Supplementary Note: Successive mutations in a minibinder against a DUF3168 domain-containing protein

The target was a DUF3168 domain-containing protein from Phyllobacteriaceae, and the binder was a 69-residue minibinder.

Target sequence: MSAALELQAAIVSALRQAPGLLTALGGPHIYDDVPDTRRPPYVQIGSVETLDWSTGTEEGEEHFVEIAAWSETNGRQAVALLAEAIRLALAALAGPLPGHALVNLSHEATRTEPVSGDRHFRAILSFRAVTEPLAP

Starting binder, the first running best: MKEVSKEELKRLAKEKGAKLRMLLFRGQIVNFFIDKDGNIYVYMEVDEKYKKSIEEKLEKSRERYLARR

Predicted structure:
């Protein structure tokens, strides 16, 4: 399986096992594609972009991951707490992934933005990862 | 942004010396590259409901590329 798919699966698993995040969400409400009936709070995997990260002596891939946190109430503070919980959960994530070494996974940015003009907010977290294939 | 066939994408990437990129979004897999002038070439066979969102993600990738060069 590709490094991007394995990385996304590992991230979802780590988020679903993070006690601080689960408490803030009221359950393991982490999705790639959010069910139509699901209401905030929840976490959504936004995207994974992968490009070749090879040096002259090593093969590898670089990944840019976006994760969104959504809140219905209490605006910016509510989503900031979710974002911090996500950041901590993924700071603890370690490899290997199936078939791939996870060389690093680092947080690059968090931004919070209002949704639909209501006091609802969304936090977007950006991460960068590097993976290398493991020998068969 | 220029939509091309899968075969043209591979050919153009090789011709321009560009590395192929992959975007994974809502189960959709999109292959593309960005040339040194910032033009996006993409092979996109995706569920139509995601096309606008995918195009937005590709524009963000272009912005990152231009910022890092």
């Amino acid at each position: 399986m590709s490094a991007a798919l394995e990385l996304q699966a590992a991230i979802v698993s780590a988020l679903r096992q993070a006690p601080g995040l689960l408490t803030a969400l009221g359950g393991p409400h982490i999705y790639d594609d959010v069910p139509d009936t699901r209401r905030p709070p929840y976490v959504q995997i936004g995207s994974v972009e992968t490009l070749d990260w090879s040096t002259g002596t090593e093969e590898g891939e670089e990944h840019f991951v976006e994760i969104a946190a959504w809140s219905e109430t209490n605006g910016r503070q509510a989503v900031a707490l979710l974002a911090e919980a996500i950041r901590l959960a993924l700071a603890a994530l370690a490899g290997p992934l199936p078939g791939h070494a996870l060389v690093n996974l680092s947080h690059e940015a968090t931004r919070t933005e209002p949704v639909s003009g209501d006091r609802h907010f969304r936090a977007i977290l950006s991460f960068r990862a590097v993976t290398e294939p493991l020998a068969p | 942004m220029k939509e091309v066939s899968k075969e043209e994408l591979k050919r153009l990437a090789k011709e321009k010396g560009a590395k192929l990129r992959m975007l994974l979004f809502r189960g959709q897999i999109v292959n593309f590259f960005i040339d040194k002038d910032g033009n996006i070439y993409v092979y996109m066979e995706v569920d139509e409901k995601y096309k606008k969102s995918i195009e937005e993600k590709l524009e963000k990738s272009r912005e990152r590329y231009l910022a890092r060069r």

Every structure and outcome below was computed: a structure prediction model's view of the interface, not a laboratory assay, decided how each candidate was labelled, and whether any of them binds in reality is unknown.

1. Affinity after alanine in place of Lys19, phenylalanine in place of Leu24 and leucine in place of Phe32 was predicted to stand far below that of the running best, which was kept. In the running best, Lys19, in a loop, formed a salt bridge with target Asp52. Leu24, on the first strand, packed against target Ala4, Leu5, Gln8 and Val48, and Phe32, on the second strand, lay against target Glu49. The candidate's placement was too uncertain for its new contacts to be read. Loss of the lysine's charge opposite Asp52 may have contributed, but the three mutations cannot be separated.

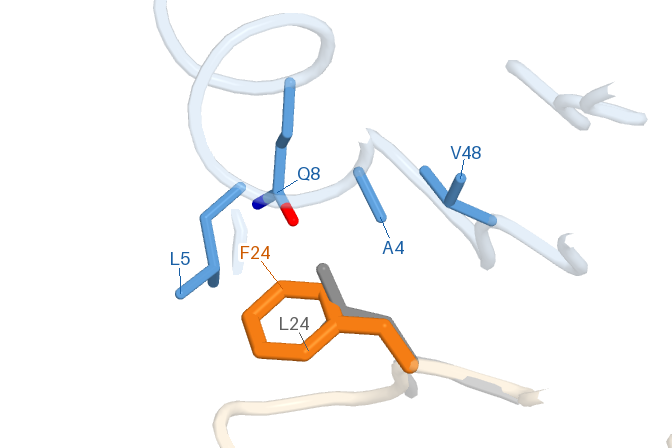
Phenylalanine in place of binder Leu24, with the old side chain in gray, the new one in orange and target residues Ala4, Leu5, Gln8 and Val48 in blue. These views use one predicted model apiece and draw its polar contacts as dashes; the text counts only contacts that most of the models share.

2. Isoleucine in place of Leu20 and lysine in place of Arg26 together seemed, by prediction, to diminish affinity greatly, and neither was carried forward. Both positions are in loops. Leu20 had only grazed target Leu51 and Asp52, and Ile20 made no steady contact. Arg26 had packed on target Asp32, Asp33 and Gln44, and its side chain had hydrogen-bonded to the backbone of target Ile45 and Gly46; Lys26 kept only the packing on Gln44. Lysine preserves the positive charge but has fewer hydrogen-bonding groups than arginine, which may explain part of the loss.

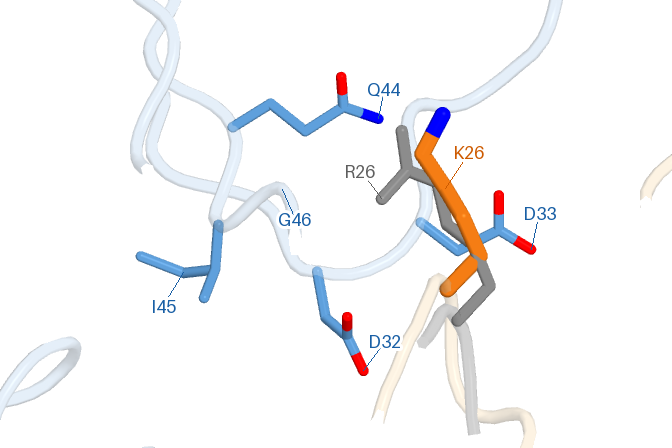
Lysine in place of binder Arg26, near target residues Asp32, Asp33, Gln44, Ile45 and Gly46.

3. Histidine in place of Leu23, alanine in place of Ser61 and alanine in place of Arg64 were predicted to make binding much weaker, so the running best stood. All three original residues had met target Glu49: Leu23 by packing from the first strand, Ser61 by a hydrogen bond from the second helix, and Arg64, on the same helix, by a salt bridge. Arg64 also packed on target Phe64. No trustworthy arrangement was obtained for the candidate. Alanine can supply neither the hydrogen bond nor the charge, a plausible but unisolated cause.

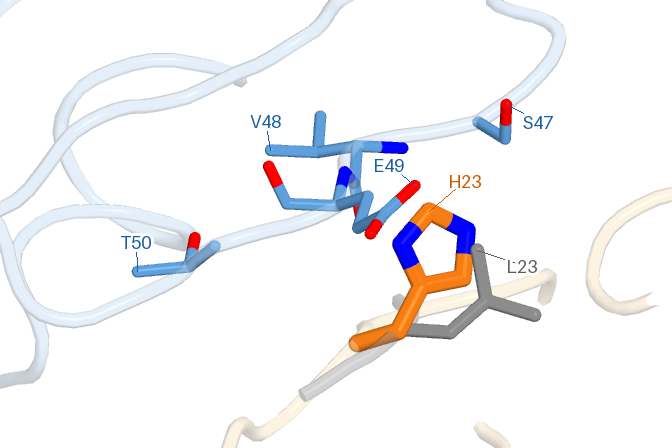
Histidine in place of binder Leu23, laid onto the earlier design's pose, with target residues Ser47, Val48, Glu49 and Thr50.

4. Affinity after methionine in place of Leu20, asparagine in place of Leu24 and glutamine in place of Lys57 was predicted to stand above that of the running best, and all three mutations were carried forward. Met20 still only brushed the target. Asn24 gave up the packing of Leu24 on target Ala4, Leu5, Gln8 and Val48 but kept the backbone hydrogen bond with Val48. On the second helix, Gln57 exchanged a salt bridge with target Glu66 for a hydrogen bond to it. Several contacts were therefore lost, and those that remained do not explain the gain.

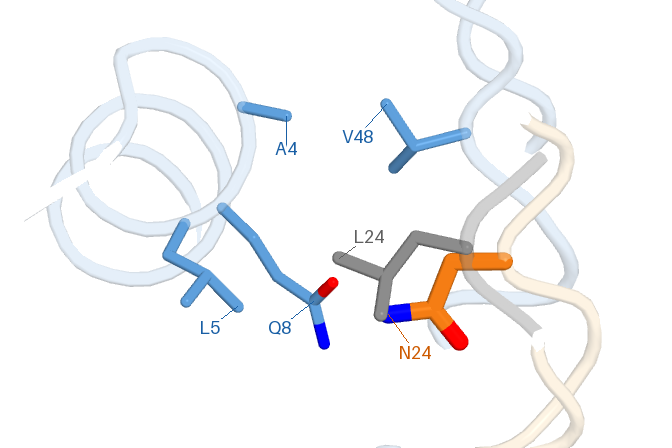
Asparagine in place of binder Leu24, near target residues Ala4, Leu5, Gln8 and Val48.

5. Lysine in place of Arg21 and glutamate in place of Arg68 together seemed, by prediction, to diminish affinity greatly, and the running best was unchanged. Arg21, on the first strand, had formed a salt bridge with target Glu49 and packed on target Leu51. Arg68, near the end of the second helix, had paired with target Glu62, although target Arg128 lay close by with the same charge. The new contacts could not be read with any confidence. Glu68 would set a negative charge near that of Glu62, a likely source of repulsion, while the share due to Lys21 remains unknown.

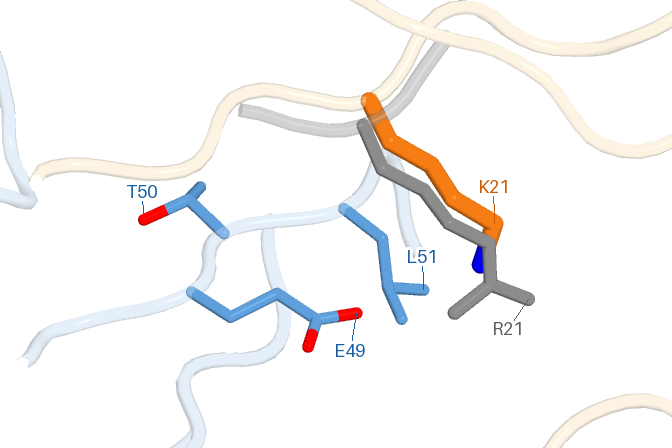
Lysine in place of binder Arg21, near target residues Glu49, Thr50 and Leu51.

6. Valine in place of Met22 and glutamine in place of Arg69 were predicted to make binding stronger, and both entered the running best. Position 22 is on the first strand, where Val22 retained the backbone hydrogen bond with target Thr50 that Met22 had made. Position 69, the last residue of the chain, had no steady contact with the target before or after. Elsewhere, Arg26 lost its packing on target Gln44 and its backbone hydrogen bond with target Gly46. The contacts thus offer no reason for the improvement.

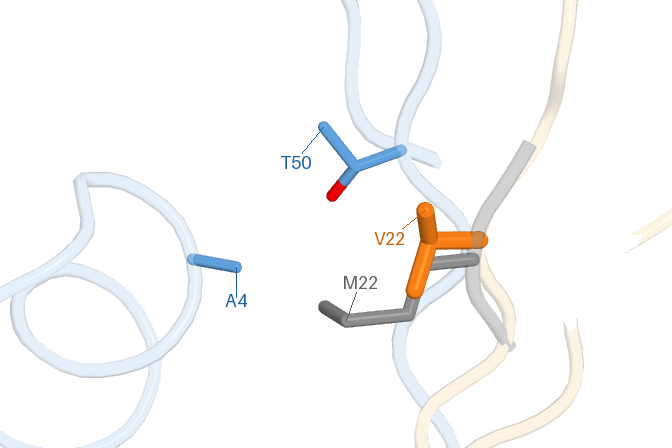
Valine in place of binder Met22, near target residues Ala4 and Thr50.

7. Affinity after valine in place of Arg21 and glutamine in place of Arg68 was predicted to stand far below that of the running best, and both arginines were retained. Val21 still packed on target Leu51 but lost the salt bridge with target Glu49. Gln68 lost the salt bridge with target Glu62 and only skimmed target Phe64. Gln57 also lost its hydrogen bonds to target Ser47 and Glu66, while Arg26 regained contacts with Gln44 and Gly46. Removing two positive charges that faced acidic residues is a reasonable explanation, though not one that ranks the two positions.

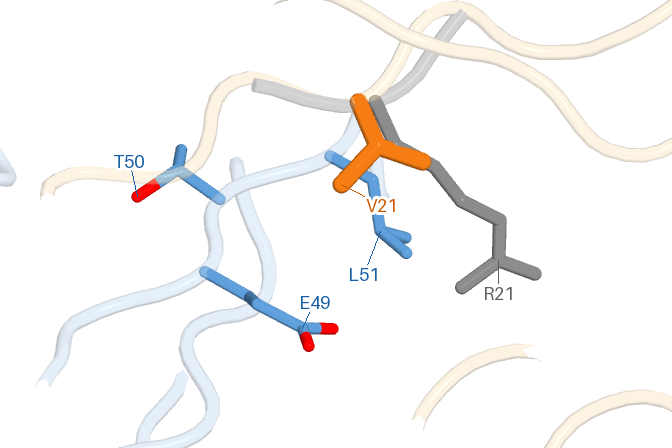
Valine in place of binder Arg21, near target residues Glu49, Thr50 and Leu51.

8. Histidine in place of Arg26 and glutamate in place of Arg68 seemed, by prediction, to diminish affinity, and neither was adopted. The loop residue His26 made more contacts than Arg26, whose one remaining contact was a hydrogen bond to target Gln44: it hydrogen-bonded to target Asp32, Gln44 and the backbone of Gly46, and packed on Gln44 and Gly46. Glu68, in contrast, lost the salt bridge with target Glu62. Like charges at Glu68 and Glu62 may have outweighed the contacts gained by His26.

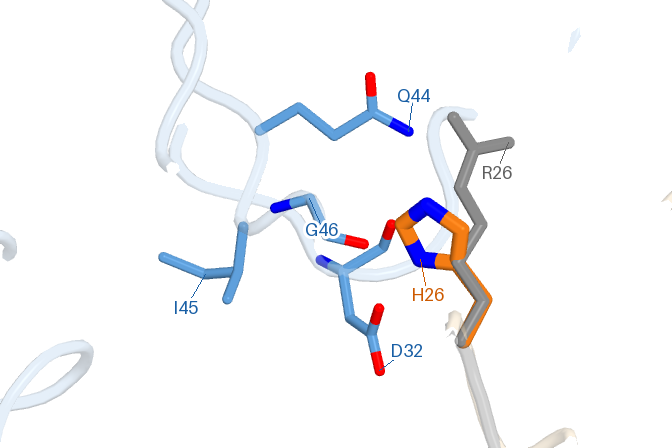
Histidine in place of binder Arg26, near target residues Asp32, Gln44, Ile45 and Gly46.

9. Isoleucine in place of Arg21 and tryptophan in place of Phe25 were predicted to make binding weaker, leaving the running best as it was. Both positions are on the first strand. Ile21 packed on target Glu49 and Leu51 but could not form the salt bridge with Glu49. Trp25, despite its size, touched target Gly46 and Ser47 as lightly as Phe25 had. Phe32 also lost its packing on Glu49, and Gln57 its hydrogen bonds to Ser47 and Glu66. The missing charge at position 21 may be part of the cause.

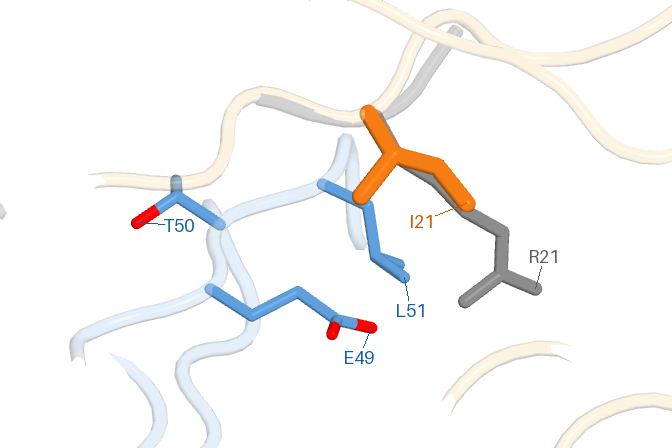
Isoleucine in place of binder Arg21, near target residues Glu49, Thr50 and Leu51.

10. Affinity after leucine in place of Met20, tyrosine in place of Val22 and phenylalanine in place of Asn24 was predicted to stand far below that of the running best, and none was kept. Tyr22 added packing on target Ala4 and Thr50, and Phe24 added packing on target Leu5 and Gln8. Both preserved their backbone hydrogen bonds, with Thr50 and Val48 respectively, while Leu20 still made only slight contact. The one recorded loss was the hydrogen bond from Gln57 to target Glu66. These contacts do not account for so large a drop.

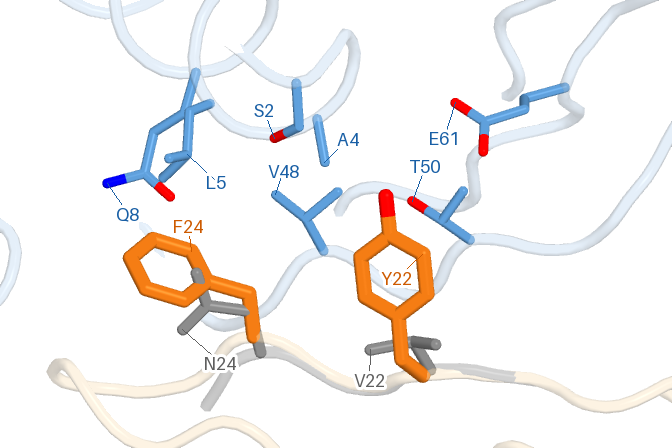
Phenylalanine in place of binder Asn24 and tyrosine in place of Val22, near target residues Ser2, Ala4, Leu5, Gln8, Val48, Thr50 and Glu61.

11. Tyrosine in place of Val22 and glycine in place of Arg26 seemed, by prediction, to diminish affinity, and the running best was retained. Tyr22 kept the backbone hydrogen bond with target Thr50 without adding a firm contact. Gly26 lost the hydrogen bond to target Gln44 and merely grazed Asp32, Asp33 and Gly46. Binder Lys49 gained a salt bridge with target Asp33, and Phe25 packed on Gly46 and Ser47. Glycine has no side chain with which to replace the arginine's polar contact, which may have mattered more than these gains.

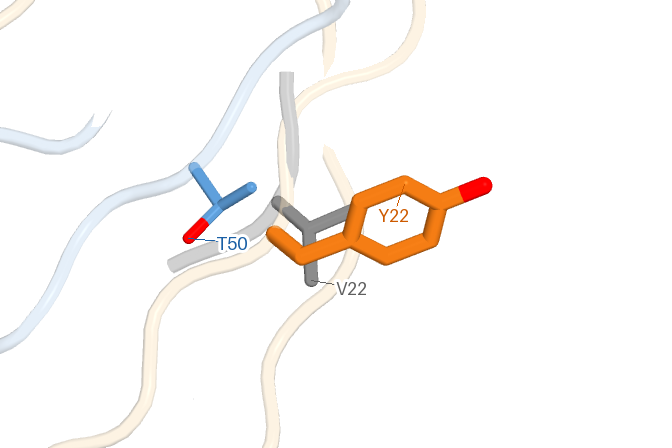
Tyrosine in place of binder Val22, near target residue Thr50.

12. Methionine in place of Leu23 and isoleucine in place of Phe32 were predicted to make binding much weaker, and both original residues stayed. These positions, on the first and second strands, had both packed on target Glu49. Met23 still did so and reached target Ser47 as well, whereas Ile32 barely met Glu49. Tyr50 gained a hydrogen bond to target Asp33. Isoleucine is smaller than phenylalanine and lacks its aromatic ring, which may explain the thinner contact, but the size of the drop remains largely unexplained.

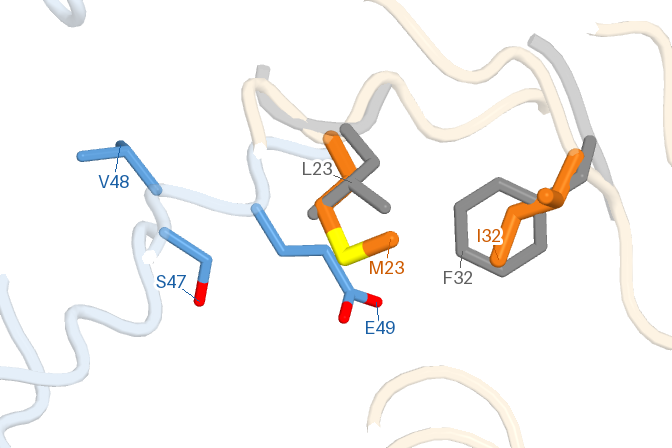
Methionine in place of binder Leu23 and isoleucine in place of Phe32, near target residues Ser47, Val48 and Glu49.

13. Affinity after asparagine in place of Arg21 and tyrosine in place of Leu23 was predicted to stand far below that of the running best, so neither was carried forward. Both sit on the first strand and had engaged target Glu49, Arg21 through a salt bridge and Leu23 through packing; Arg21 also packed on target Leu51. The candidate's pose was too doubtful to show what replaced these contacts. Asparagine is uncharged and could not restore the salt bridge, but the effect of Tyr23 cannot be told apart from it.

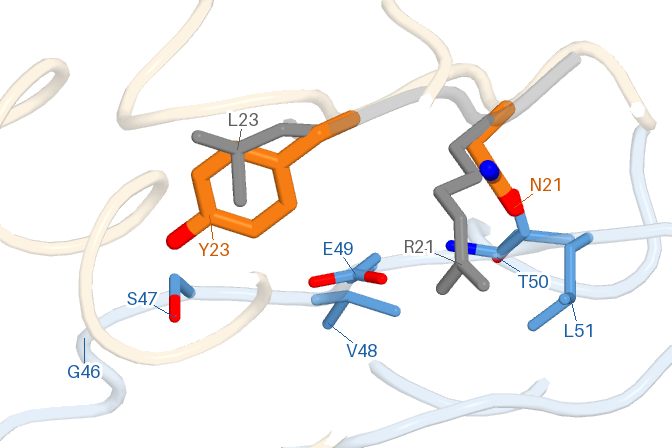
Tyrosine in place of binder Leu23 and asparagine in place of Arg21, laid onto the earlier design's pose, near target residues Gly46, Ser47, Val48, Glu49, Thr50 and Leu51.

14. Alanine in place of Lys19 and glutamate in place of Arg26 seemed, by prediction, to diminish affinity, and both were set aside. Lys19 had hydrogen-bonded through its side chain to the backbone of target Asp52, which Ala19 only grazed. Glu26 kept the hydrogen bond to target Gln44 and gained packing on Gln44 and Gly46, plus a backbone hydrogen bond with Gly46. Gln57 lost its hydrogen bond to Ser47. Both mutations removed positive charge from loops close to target aspartates, a possible reason for the decline despite the added contacts.

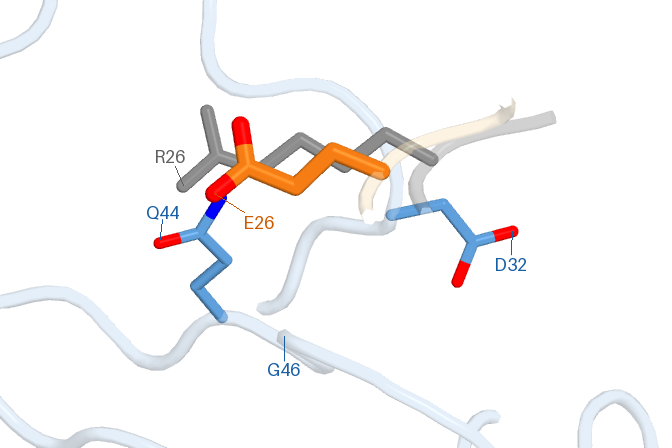
Glutamate in place of binder Arg26, near target residues Asp32, Gln44 and Gly46.

15. Methionine in place of Val22 and serine in place of Arg68 were predicted to make binding weaker, and the running best was not changed. Met22, a return to the starting residue, made the same backbone hydrogen bond with target Thr50 as Val22. Ser68 had no steady contact, so the salt bridge with target Glu62 was gone; Arg26 gained packing on Gln44. Serine is short and uncharged, and the lost salt bridge is the clearest candidate for the cause, though Met22 may have contributed.

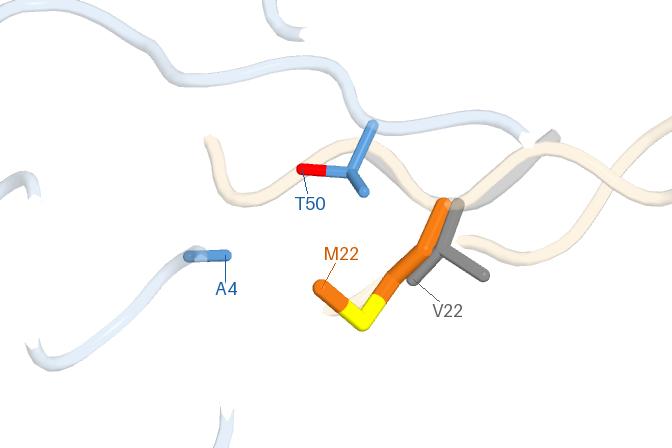
Methionine in place of binder Val22, near target residues Ala4 and Thr50.

16. Affinity after tyrosine in place of Val22 and arginine in place of Asn24 was predicted to stand far below that of the running best, and Val22 and Asn24 remained. Both new residues kept their backbone hydrogen bonds, Tyr22 with target Thr50 and Arg24 with target Val48. Tyr22 also packed on Thr50 and Arg24 on target Leu5, while Phe25 and Arg26 gained packing nearby. Gln57 lost its hydrogen bond to target Glu66. As most changes were gains, the contacts do not explain the result.

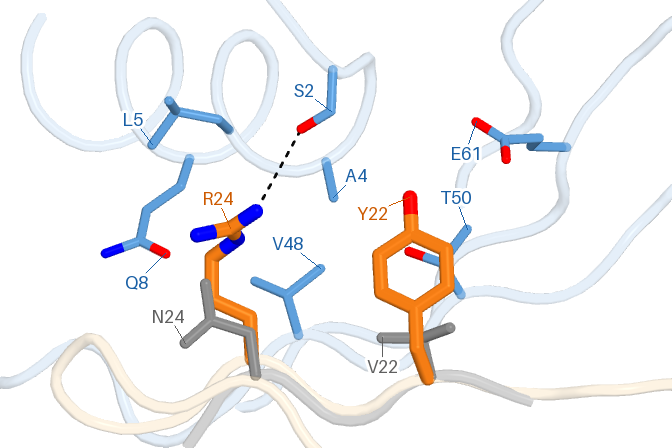
Arginine in place of binder Asn24 and tyrosine in place of Val22, near target residues Ser2, Ala4, Leu5, Gln8, Val48, Thr50 and Glu61.

17. Leucine in place of Asn31 and glycine in place of Ser53 seemed, by prediction, to enhance affinity, and both were carried forward. Asn31 is on the second strand and Ser53 on the second helix; neither the old nor the new residues made steady contact with the target. The only recorded change at the interface was a backbone hydrogen bond between Arg26 and target Gly46. Any benefit was therefore probably indirect, and the contacts do not show how it arose.

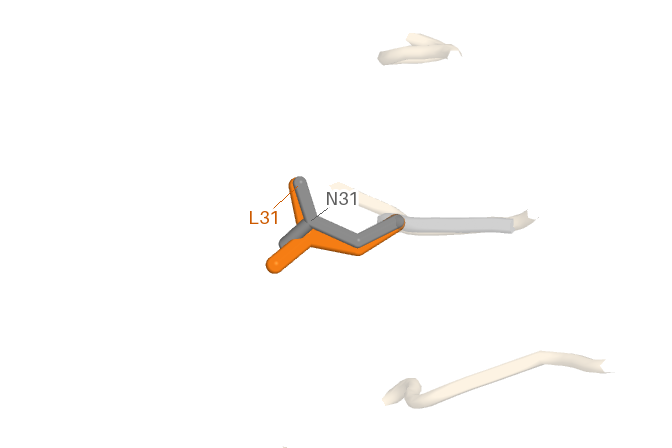
Leucine in place of binder Asn31, with no target residue close enough to be drawn.

18. Arginine in place of Val22 and histidine in place of Gln57 were predicted to make binding no different, and the running best was left as it was. Arg22 kept the backbone hydrogen bond with target Thr50. His57 gave up the contacts of Gln57 with target Ser47 and Glu66 and hydrogen-bonded to target Glu49 instead. One polar side chain thus replaced another on the second helix, which may be why little changed, although opposing effects at the two positions cannot be excluded.

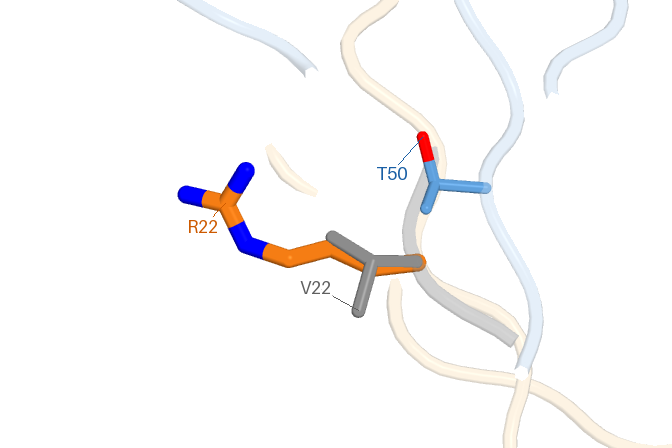
Arginine in place of binder Val22, near target residue Thr50.

19. Affinity after valine in place of Leu23, leucine in place of Phe32 and histidine in place of Gln57 was predicted to stand far below that of the running best, and none was adopted. Val23 still packed on target Glu49, but Leu32 lost steady contact with the target. His57 hydrogen-bonded to target Ser47 and Glu49, no longer to Glu66, and Lys19 lost its hydrogen bond to the backbone of Asp52. Leucine lacks the aromatic ring of Phe32, which may account for the lost packing, though no single mutation can be blamed.

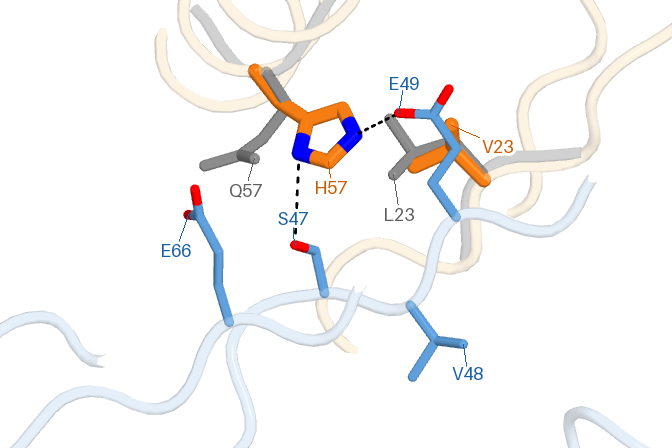
Histidine in place of binder Gln57 and valine in place of Leu23, near target residues Ser47, Val48, Glu49 and Glu66.

The running best after candidate 17 was thus the overall best, with a large predicted improvement over the starting binder and a confidently predicted interface. It carried Met20, Val22, Asn24, Leu31, Gly53, Gln57 and Gln69.

Final binder: MKEVSKEELKRLAKEKGAKMRVLNFRGQIVLFFIDKDGNIYVYMEVDEKYKKGIEEQLEKSRERYLARQ

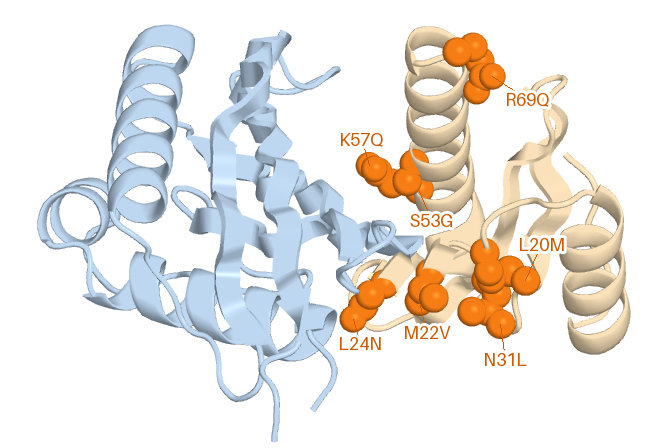
The whole final complex, with the target in pale blue, the binder in pale orange and the side chains that differ from the start as orange spheres.

The predictions favor a binder that brings positive charge to this target's acidic surface. Arg21 and Arg64 pair with target Glu49, Arg68 with Glu62 and Lys60 with Glu66. Every candidate that replaced Arg21 or Arg68 fared worse, including the one with lysine at 21, though always alongside another mutation. Lys19, near Asp52, and Arg26, near Gln44 and Gly46, are also best kept; lysine, histidine, glycine and glutamate at position 26 all appeared in weaker candidates. Leu23 and Phe32 appear to need their original side chains against Glu49, as each replacement accompanied a large predicted loss. Position 24 favors asparagine over phenylalanine or arginine, even though these pack more, and position 57 favors a polar, uncharged side chain such as glutamine. Position 22 accepts valine and perhaps arginine, while tyrosine appeared only in weaker candidates. What to avoid is acidic residues facing the target's own acids, loss of the arginines, and bulk added merely to gain contacts. Because no mutation was tried alone, each of these preferences remains provisional.